Nanobody variants against the chaperone NapD

A loop glutamine marks this site on NapD, a chaperone from Burkholderiales. Around it lie a small, mostly hydrophobic patch and a cluster of acidic side chains.

The target sequence was: MSSSGALLQCTQKTIESNALNISSAIVYAKSDREPDLREQLLQVQGVEVHASTEDGKIIVTIEAENDRDAIDTYEAIGRLDGVLNVAMIFQQTESHPDQELVKCK

The starting nanobody sequence was: EVQLVESGGGLVQPGRSLTLSCAASGFSSVLFAMGWYRQAPGKQRELVAAIRFRKPTQADSVKGRFTISRDNAKNSIYLQMNSLRPEDTALYYCARFLKKERPYEVNVWGQGTQVTVSS

Structure prediction before any mutation:
Amino acid sequence: MSSSGALLQCTQKTIESNALNISSAIVYAKSDREPDLREQLLQVQGVEVHASTEDGKIIVTIEAENDRDAIDTYEAIGRLDGVLNVAMIFQQTESHPDQELVKCK
Amino acid sequence: EVQLVESGGGLVQPGRSLTLSCAASGFSSVLFAMGWYRQAPGKQRELVAAIRFRKPTQADSVKGRFTISRDNAKNSIYLQMNSLRPEDTALYYCARFLKKERPYEVNVWGQGTQVTVSS
Repeated sequence: MSSSGALLQCTQKTIESNALNISSAIVYAKSDREPDLREQLLQVQGVEVHASTEDGKIIVTIEAENDRDAIDTYEAIGRLDGVLNVAMIFQQTESHPDQELVKCK
Repeated sequence: EVQLVESGGGLVQPGRSLTLSCAASGFSSVLFAMGWYRQAPGKQRELVAAIRFRKPTQADSVKGRFTISRDNAKNSIYLQMNSLRPEDTALYYCARFLKKERPYEVNVWGQGTQVTVSS
């Protein structure tokens, strides 16, 4: 990418939004509840569903303005009927959202 | 079944205070931006206040007088209305906003609770 300025690809990405906390998680759902849970998660603000499996794993990202709001979302997802567990894969927090950020292309 | 049920409306004198409540059921309210709208007779429904997580916002017309809050344990949001004026008379609705890509579109409405400010 001629516009990147450092590497051809960054290994860290910042979503182009004002979100201060970006995390990803696996939502482990009861297998018969997965389709309904996936549909519920698709409607949640700040949550994107990236993949799901037949055995009830739903891969999501959670965008929030701070760590506390991300935790609130994470805990609320864990309390949904049919959710067995929510496991965090990755979390990145920005303390100054208008600082220079590396954009990957 | 997804529902929003408002309560706490009534007749009050100008300058008094009132607290509206909105109980959510069928979904976890913390997962959504929520808000209060109002509609006076013959007018369009207008946003009064919204809350996403713990960050409240208010319309300019009510800034400093109305405060939105939420209680995640009770799955509820509230509207504290202080220094009420006759122009605040309206039907007040609780609302749940759509997901991120359409943040200003409401997909669930309550039935509304009437607030009347008159001497």

Every structure and outcome here was computed, so statements about binding describe the predicted quality of an interface and have not been tested by experiment. Residues are numbered sequentially along each chain, without an antibody numbering scheme.

In the starting model, CDR1 placed Leu31 on the target's Val44, Thr73, Ala76 and Leu80. CDR2 faced the target's acidic Glu65, Asp69 and Asp72, while CDR3 met its Gln43 and the loop glutamine, Gln45. Each mutant was made from, and compared with, the best design so far, called the parent sequence.

The first mutant carried Ser28→Glu in CDR1, where the serine had only grazed the target's Ala76. The edit was predicted to improve binding and was carried forward. Glu28 lay against Ala76 and Arg79 on a target helix and formed a salt bridge with the arginine. This pairing of charge and reach probably outweighed two losses elsewhere: binder Phe32 left target Val44, and binder Lys55 lost its salt bridge to target Glu65.

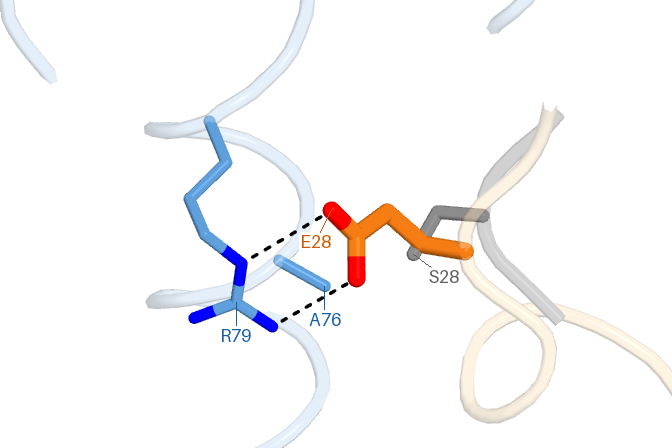
Ser28→Glu is shown beside Ala76 and Arg79, with the old side chain in gray, the new one in orange and the target's residues in blue. Each close-up shows one of several predicted models, with close polar atoms joined by dashes; the discussion ignores those that don't recur across predictions.

In CDR3, Leu98→Ile replaced a leucine that made only glancing contact with the target's Gln43. Predicted binding improved, and Ile98 joined the parent sequence. The isoleucine settled against Gln43, and binder Phe32 regained target Val44. Branching closer to the backbone may have put the side chain's bulk where the glutamine could meet it.

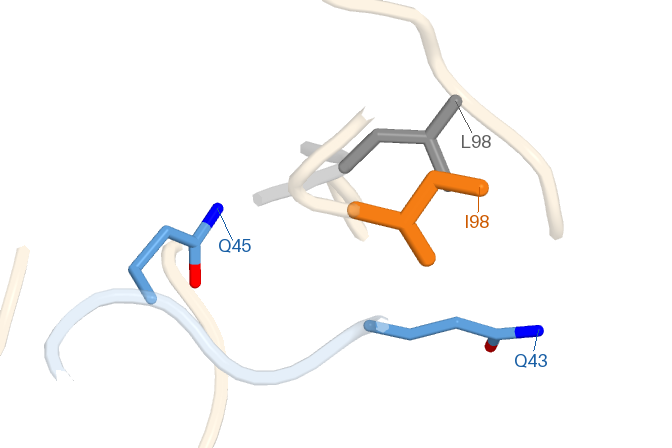
Leu98→Ile is shown with the target's Gln43 and Gln45.

Phe32→Gln exchanged a CDR1 ring resting on the target's Gln43 and Val44 for a polar amide. This was predicted to impair binding severely, and Phe32 stayed. The mutant could not be placed reliably on the target, so its contacts were unknown. The ring may have been needed to cover that surface or to support the shape of CDR1.

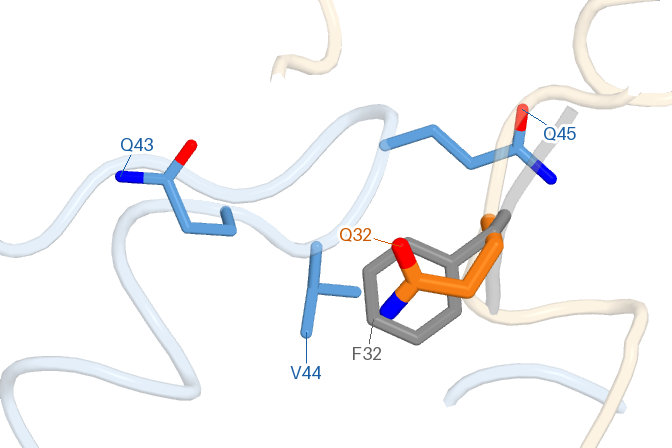
Phe32→Gln is shown with the target's Gln43, Val44 and Gln45.

The next mutant combined Ser29→Phe in CDR1 with Pro103→Gly in CDR3, at positions that had no consistent contact with the target. Together they were predicted to improve binding, and both entered the parent sequence. Neither new residue made a consistent contact either, but the nanobody shifted. Its Val30 and Leu31 gained backbone hydrogen bonds to target Gln45, and Val30 also met target Asp72. Meanwhile, binder Phe32 drew away from target Gln43 and Val44, and binder Arg52 lost a hydrogen bond to the Gln45 backbone. A change in loop shape was a plausible cause, though neither edit could be credited alone.

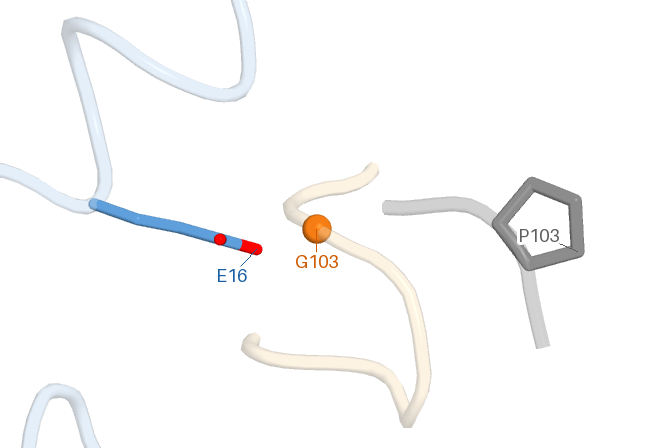
Pro103→Gly is shown with the target's Glu16, with the old binder laid onto the new pose.

Phe53→Ser altered a CDR2 residue that lay against the target's Gln45, Ala64, Glu65 and Asp69 and hydrogen-bonded to Gln45 through its backbone. The edit was predicted to impair binding and was dropped. Ser53 made only a hydrogen bond to Asp69, and a backbone bond to Gln45 passed from binder Ala33 to Phe32. A small polar group apparently could not replace the ring's broad coverage.

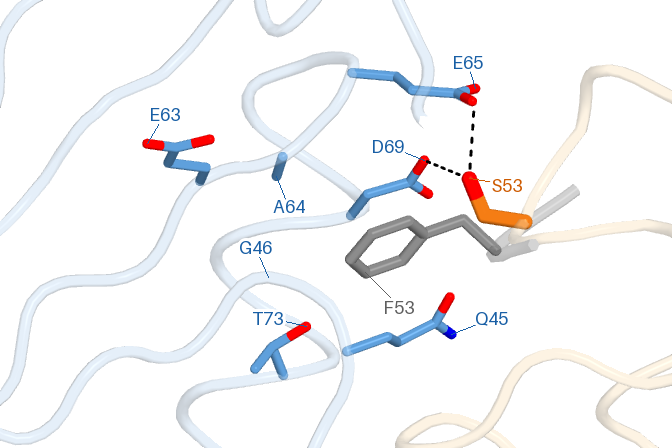
Phe53→Ser is shown among target residues including Gln45, Ala64, Glu65 and Asp69.

Glu28→Leu and Lys99→Met were made together. Glu28 had rested on the target's Arg79 and Leu80, forming a salt bridge with the former. Lys99, in CDR3, had lain along target Gln43 and Val44, paired with Glu48, and hydrogen-bonded to the backbones of Leu42, Gln43 and Val47. Predicted binding was greatly impaired, and neither edit was kept. Leu28 touched target Ala76, Arg79 and Leu80, while Met99 retained only its packing and backbone bond with Gln43. Losing both salt bridges and the lysine's side-chain hydrogen bonds was the likely cause, but each edit's share was unknown.

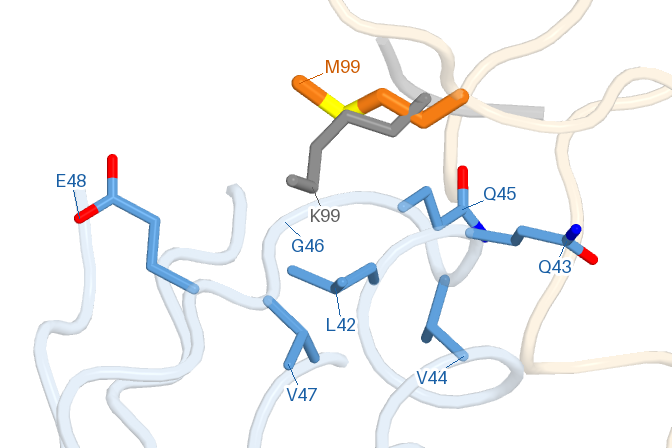
Lys99→Met is shown with the target stretch from Leu42 to Glu48.

Phe53→Thr put a small, branched alcohol in place of the ring covering the target's Gln45, Ala64, Glu65 and Asp69. It was predicted to impair binding, so the parent sequence stood. In a shifted pose, Thr53 hydrogen-bonded to Glu65 and Asp69 but packed only against Asp69, and binder Ala33 lost its backbone bond to Gln45. As with serine, new polar contacts seemed a poor exchange for aromatic surface.

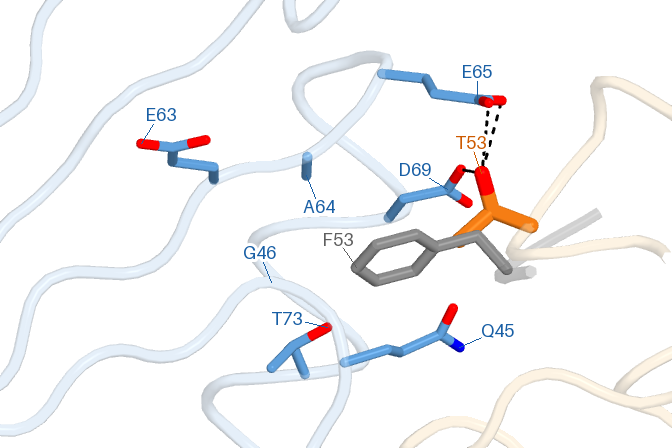
Phe53→Thr is shown among target residues including Gln45, Glu65 and Asp69.

Phe32→Tyr and Phe53→Tyr added a hydroxyl to each of two rings. By now Phe32 only brushed the target's Gln43 and Gln45, whereas Phe53 sat against Gln45 and the acidic cluster. Predicted binding was essentially unchanged, and the phenylalanines were retained. The pose moved, with Tyr32 lightly touching target Gln40, Gln43 and Gln45. Tyr53 kept most of the old packing and added hydrogen bonds to the target backbone at Gln45 and Glu63. Preserving the rings probably explained the tolerance.

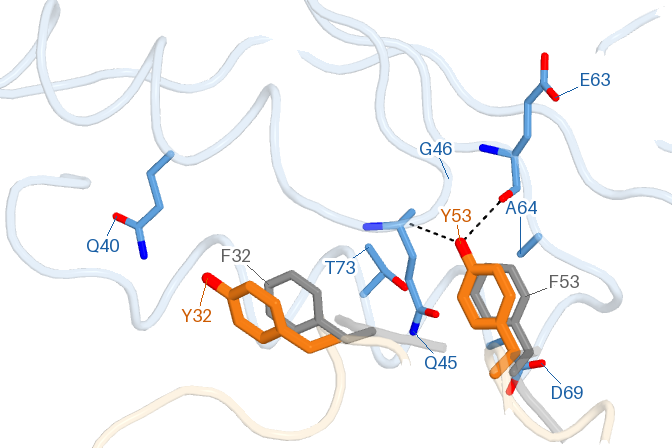
Phe32→Tyr and Phe53→Tyr are shown with target residues including Gln40, Gln45, Glu63, Ala64 and Asp69.

Glu28→Asp shortened the acid that reached the target's Arg79 and Leu80. The computed effect was to impair binding, and Glu28 remained. Asp28 still formed the salt bridge, but the pose changed and it rested on target Ala76 instead of Arg79 and Leu80. Charge alone thus seemed insufficient: glutamate's extra methylene probably let it pair and pack at once.

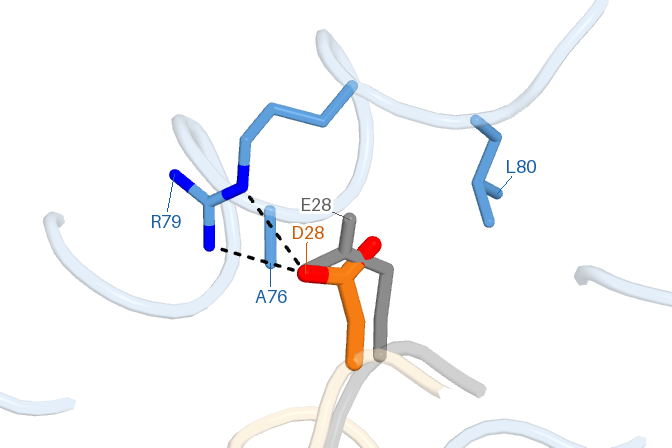
Glu28→Asp is shown with the target's Ala76, Arg79 and Leu80.

In CDR2, Arg54→Lys changed a residue that formed salt bridges with the target's Asp69 and Asp72 while lying against its like-charged Arg68. Binding was predicted to stay about the same, and the edit was not adopted. Lys54 merely skimmed Asp69. Relief from repulsion by Arg68 may have offset the lost salt bridges.

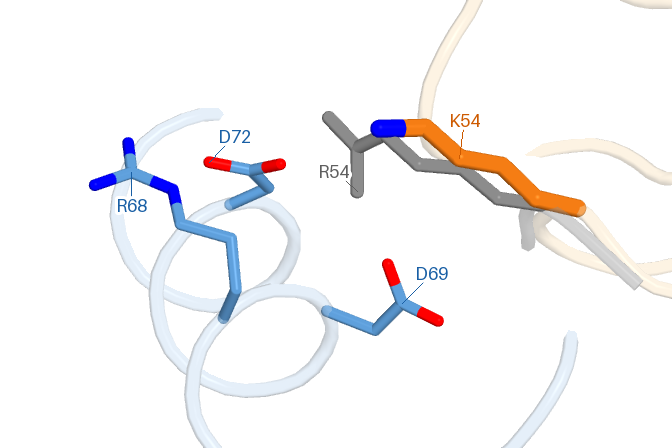
Arg54→Lys is shown with the target's Arg68, Asp69 and Asp72.

Another mutant paired Phe32→Met with Arg52→Asn. Phe32 had lightly touched the target's Gln43 and Gln45, and Arg52 of CDR2 had leaned on its Ile15. The pair was predicted to impair binding and was set aside. Met32 made similarly faint contacts, while the nanobody shifted and Asn52 met Leu101 and Val102 near the target's C terminus. The cost could have come from losing the ring, the Ile15 contact or both.

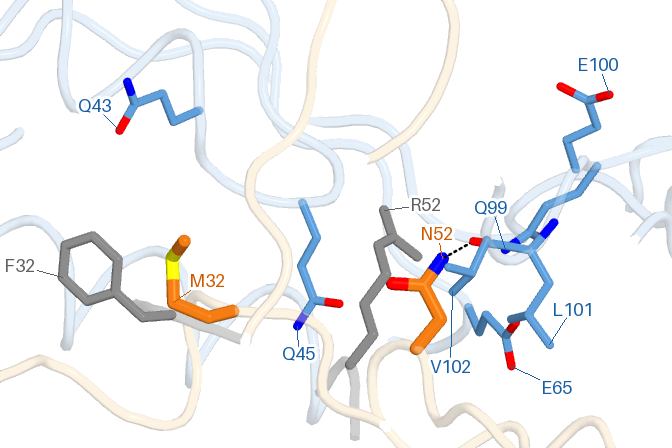
Phe32→Met and Arg52→Asn are shown with target residues including Gln43, Gln45, Leu101 and Val102.

Leu31→Thr in CDR1 was accompanied by Arg102→Ile in CDR3. The leucine had covered the target's Val44, Thr73, Ala76 and Leu80, whereas the arginine had no lasting contact. These edits were predicted to impair binding sharply and were discarded. Thr31 kept the backbone bond to target Gln45 but reached only Val44 within the patch, and Ile102 scarcely touched target Cys10. Uncovering the patch was the likelier cause, although this mutant did not separate the edits.

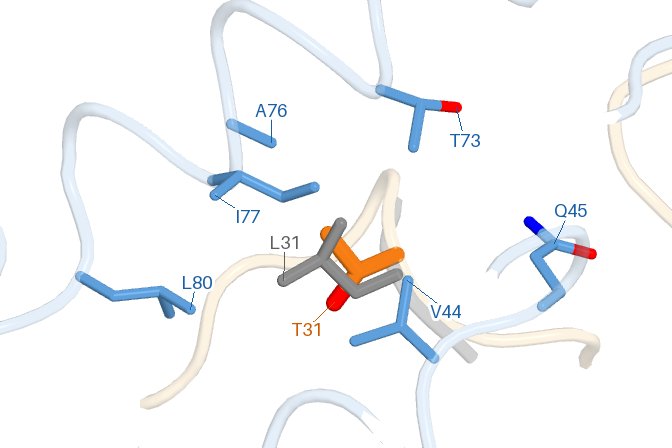
Leu31→Thr is shown with target residues including Val44, Thr73, Ala76 and Leu80.

Lys55→Arg kept the charge of a CDR2 residue lying against the target's Glu65. It made little difference to predicted binding, and Lys55 stayed. Arg55 preserved that contact and added a salt bridge to Glu65 in an altered pose. The contacts did not explain why this brought no gain.

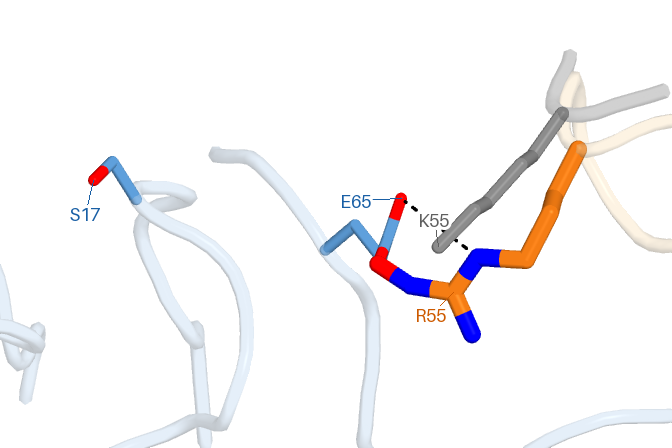
Lys55→Arg is shown with the target's Ser17 and Glu65.

Leu31→Lys introduced a charge where the leucine met the target's Val44, Thr73, Ala76 and Leu80. This single edit was predicted to impair binding greatly and was rejected. No dependable pose emerged for the mutant. Burying an ammonium group on a mostly nonpolar surface is costly, and the result suggested, in line with the threonine mutant, that this position needed hydrophobic bulk.

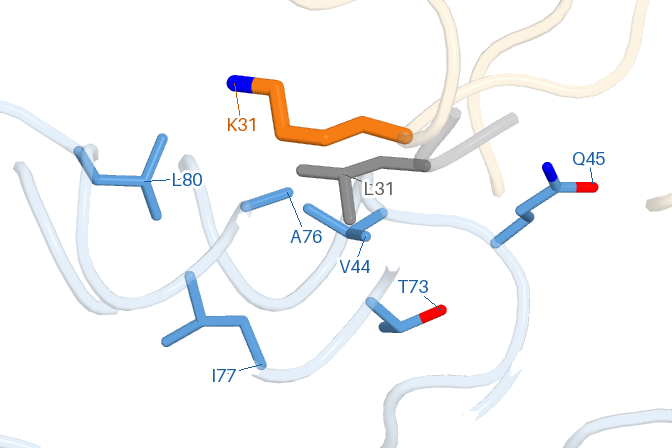
Leu31→Lys is shown with target residues including Val44, Thr73, Ala76 and Leu80.

Phe53→Leu was combined with Gly103→Phe. Phe53 had spanned the target's Gln45, Ala64, Glu65 and Asp69, while Gly103 had no stable partner on the target. Modelled binding was impaired, leaving the parent sequence as it was. The pose shifted, and Leu53 packed only against Asp69, as binder Arg54 now also did, while Phe103 found no steady contact. Reduced coverage at position 53 fitted the serine and threonine results, but removing the CDR3 glycine may also have mattered.

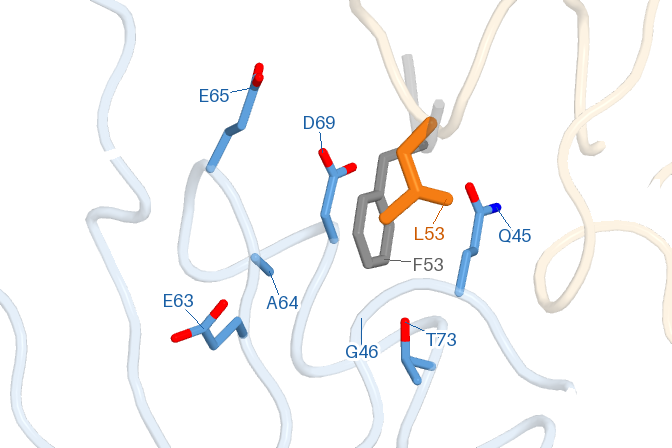
Phe53→Leu is shown among target residues including Gln45, Ala64, Glu65 and Asp69.

Val30→Arg and Ile98→Tyr enlarged residues in CDR1 and CDR3. Val30 had rested on the target's Asp72 and Ala76, and Ile98 on its Gln43. The combination was predicted to impair binding and was not kept. With the nanobody repositioned, Arg30 retained the backbone bond to target Gln45 and formed a salt bridge with Asp72, but it lost the valine's packing and approached the target's positive Arg79. Tyr98 still lay against Gln43. Repulsion and lost packing may have outweighed the new bridge, though the tyrosine's bulk could not be excluded.

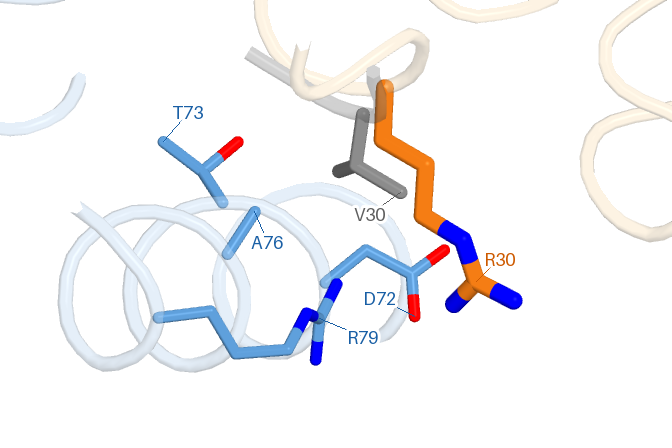
Val30→Arg is shown with the target's Asp72, Thr73, Ala76 and Arg79.

The best design overall was the fourth mutant, which carried Ser28→Glu, Ser29→Phe, Leu98→Ile and Pro103→Gly. Together these edits were predicted to improve binding greatly over the start, and the interface was modelled with confidence.

Its sequence was: EVQLVESGGGLVQPGRSLTLSCAASGFEFVLFAMGWYRQAPGKQRELVAAIRFRKPTQADSVKGRFTISRDNAKNSIYLQMNSLRPEDTALYYCARFIKKERGYEVNVWGQGTQVTVSS

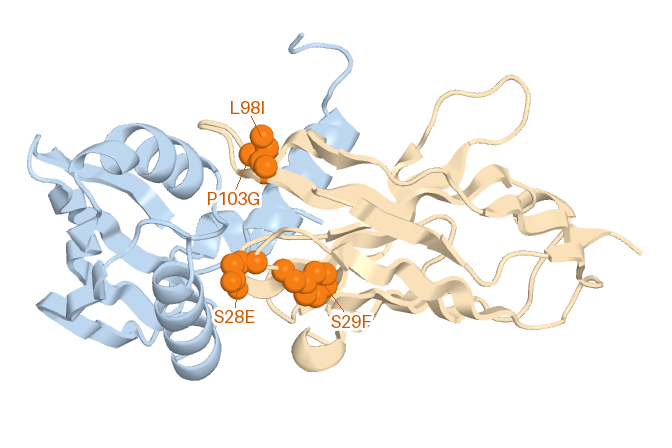
The whole final complex is shown with the target in pale blue, the binder in pale orange and the side chains that differ from the start as orange spheres.

Against this target, the predictions favored a hydrophobic binder Leu31 on NapD's Val44, Thr73, Ala76 and Leu80, and an aromatic ring at binder position 53 across its Gln45, Ala64 and Asp69. The best pose also held target Gln45 through backbone hydrogen bonds from binder residues 30, 31, 33 and 53. Glutamate was preferred at position 28, long enough to pair with target Arg79 and pack along it, and isoleucine at 98 against target Gln43. An aromatic residue at 32 appeared useful despite its light final contacts. Support for binder Lys99, which paired with target Glu48, came only from combined edits, as did support for Phe29, Val30, Arg52 and Gly103.

The predictions tolerated swaps between lysine and arginine at binder positions 54 and 55. They disfavored lysine at 31, glutamine at 32, a small polar residue at 53 and a shorter acid at 28. Less certainly, they argued against threonine at 31, leucine at 53, arginine at 30 and nonpolar replacements at 28 or 99. Extra hydrogen bonds or salt bridges did not improve predicted binding when the edited side chain gave up packing to make them.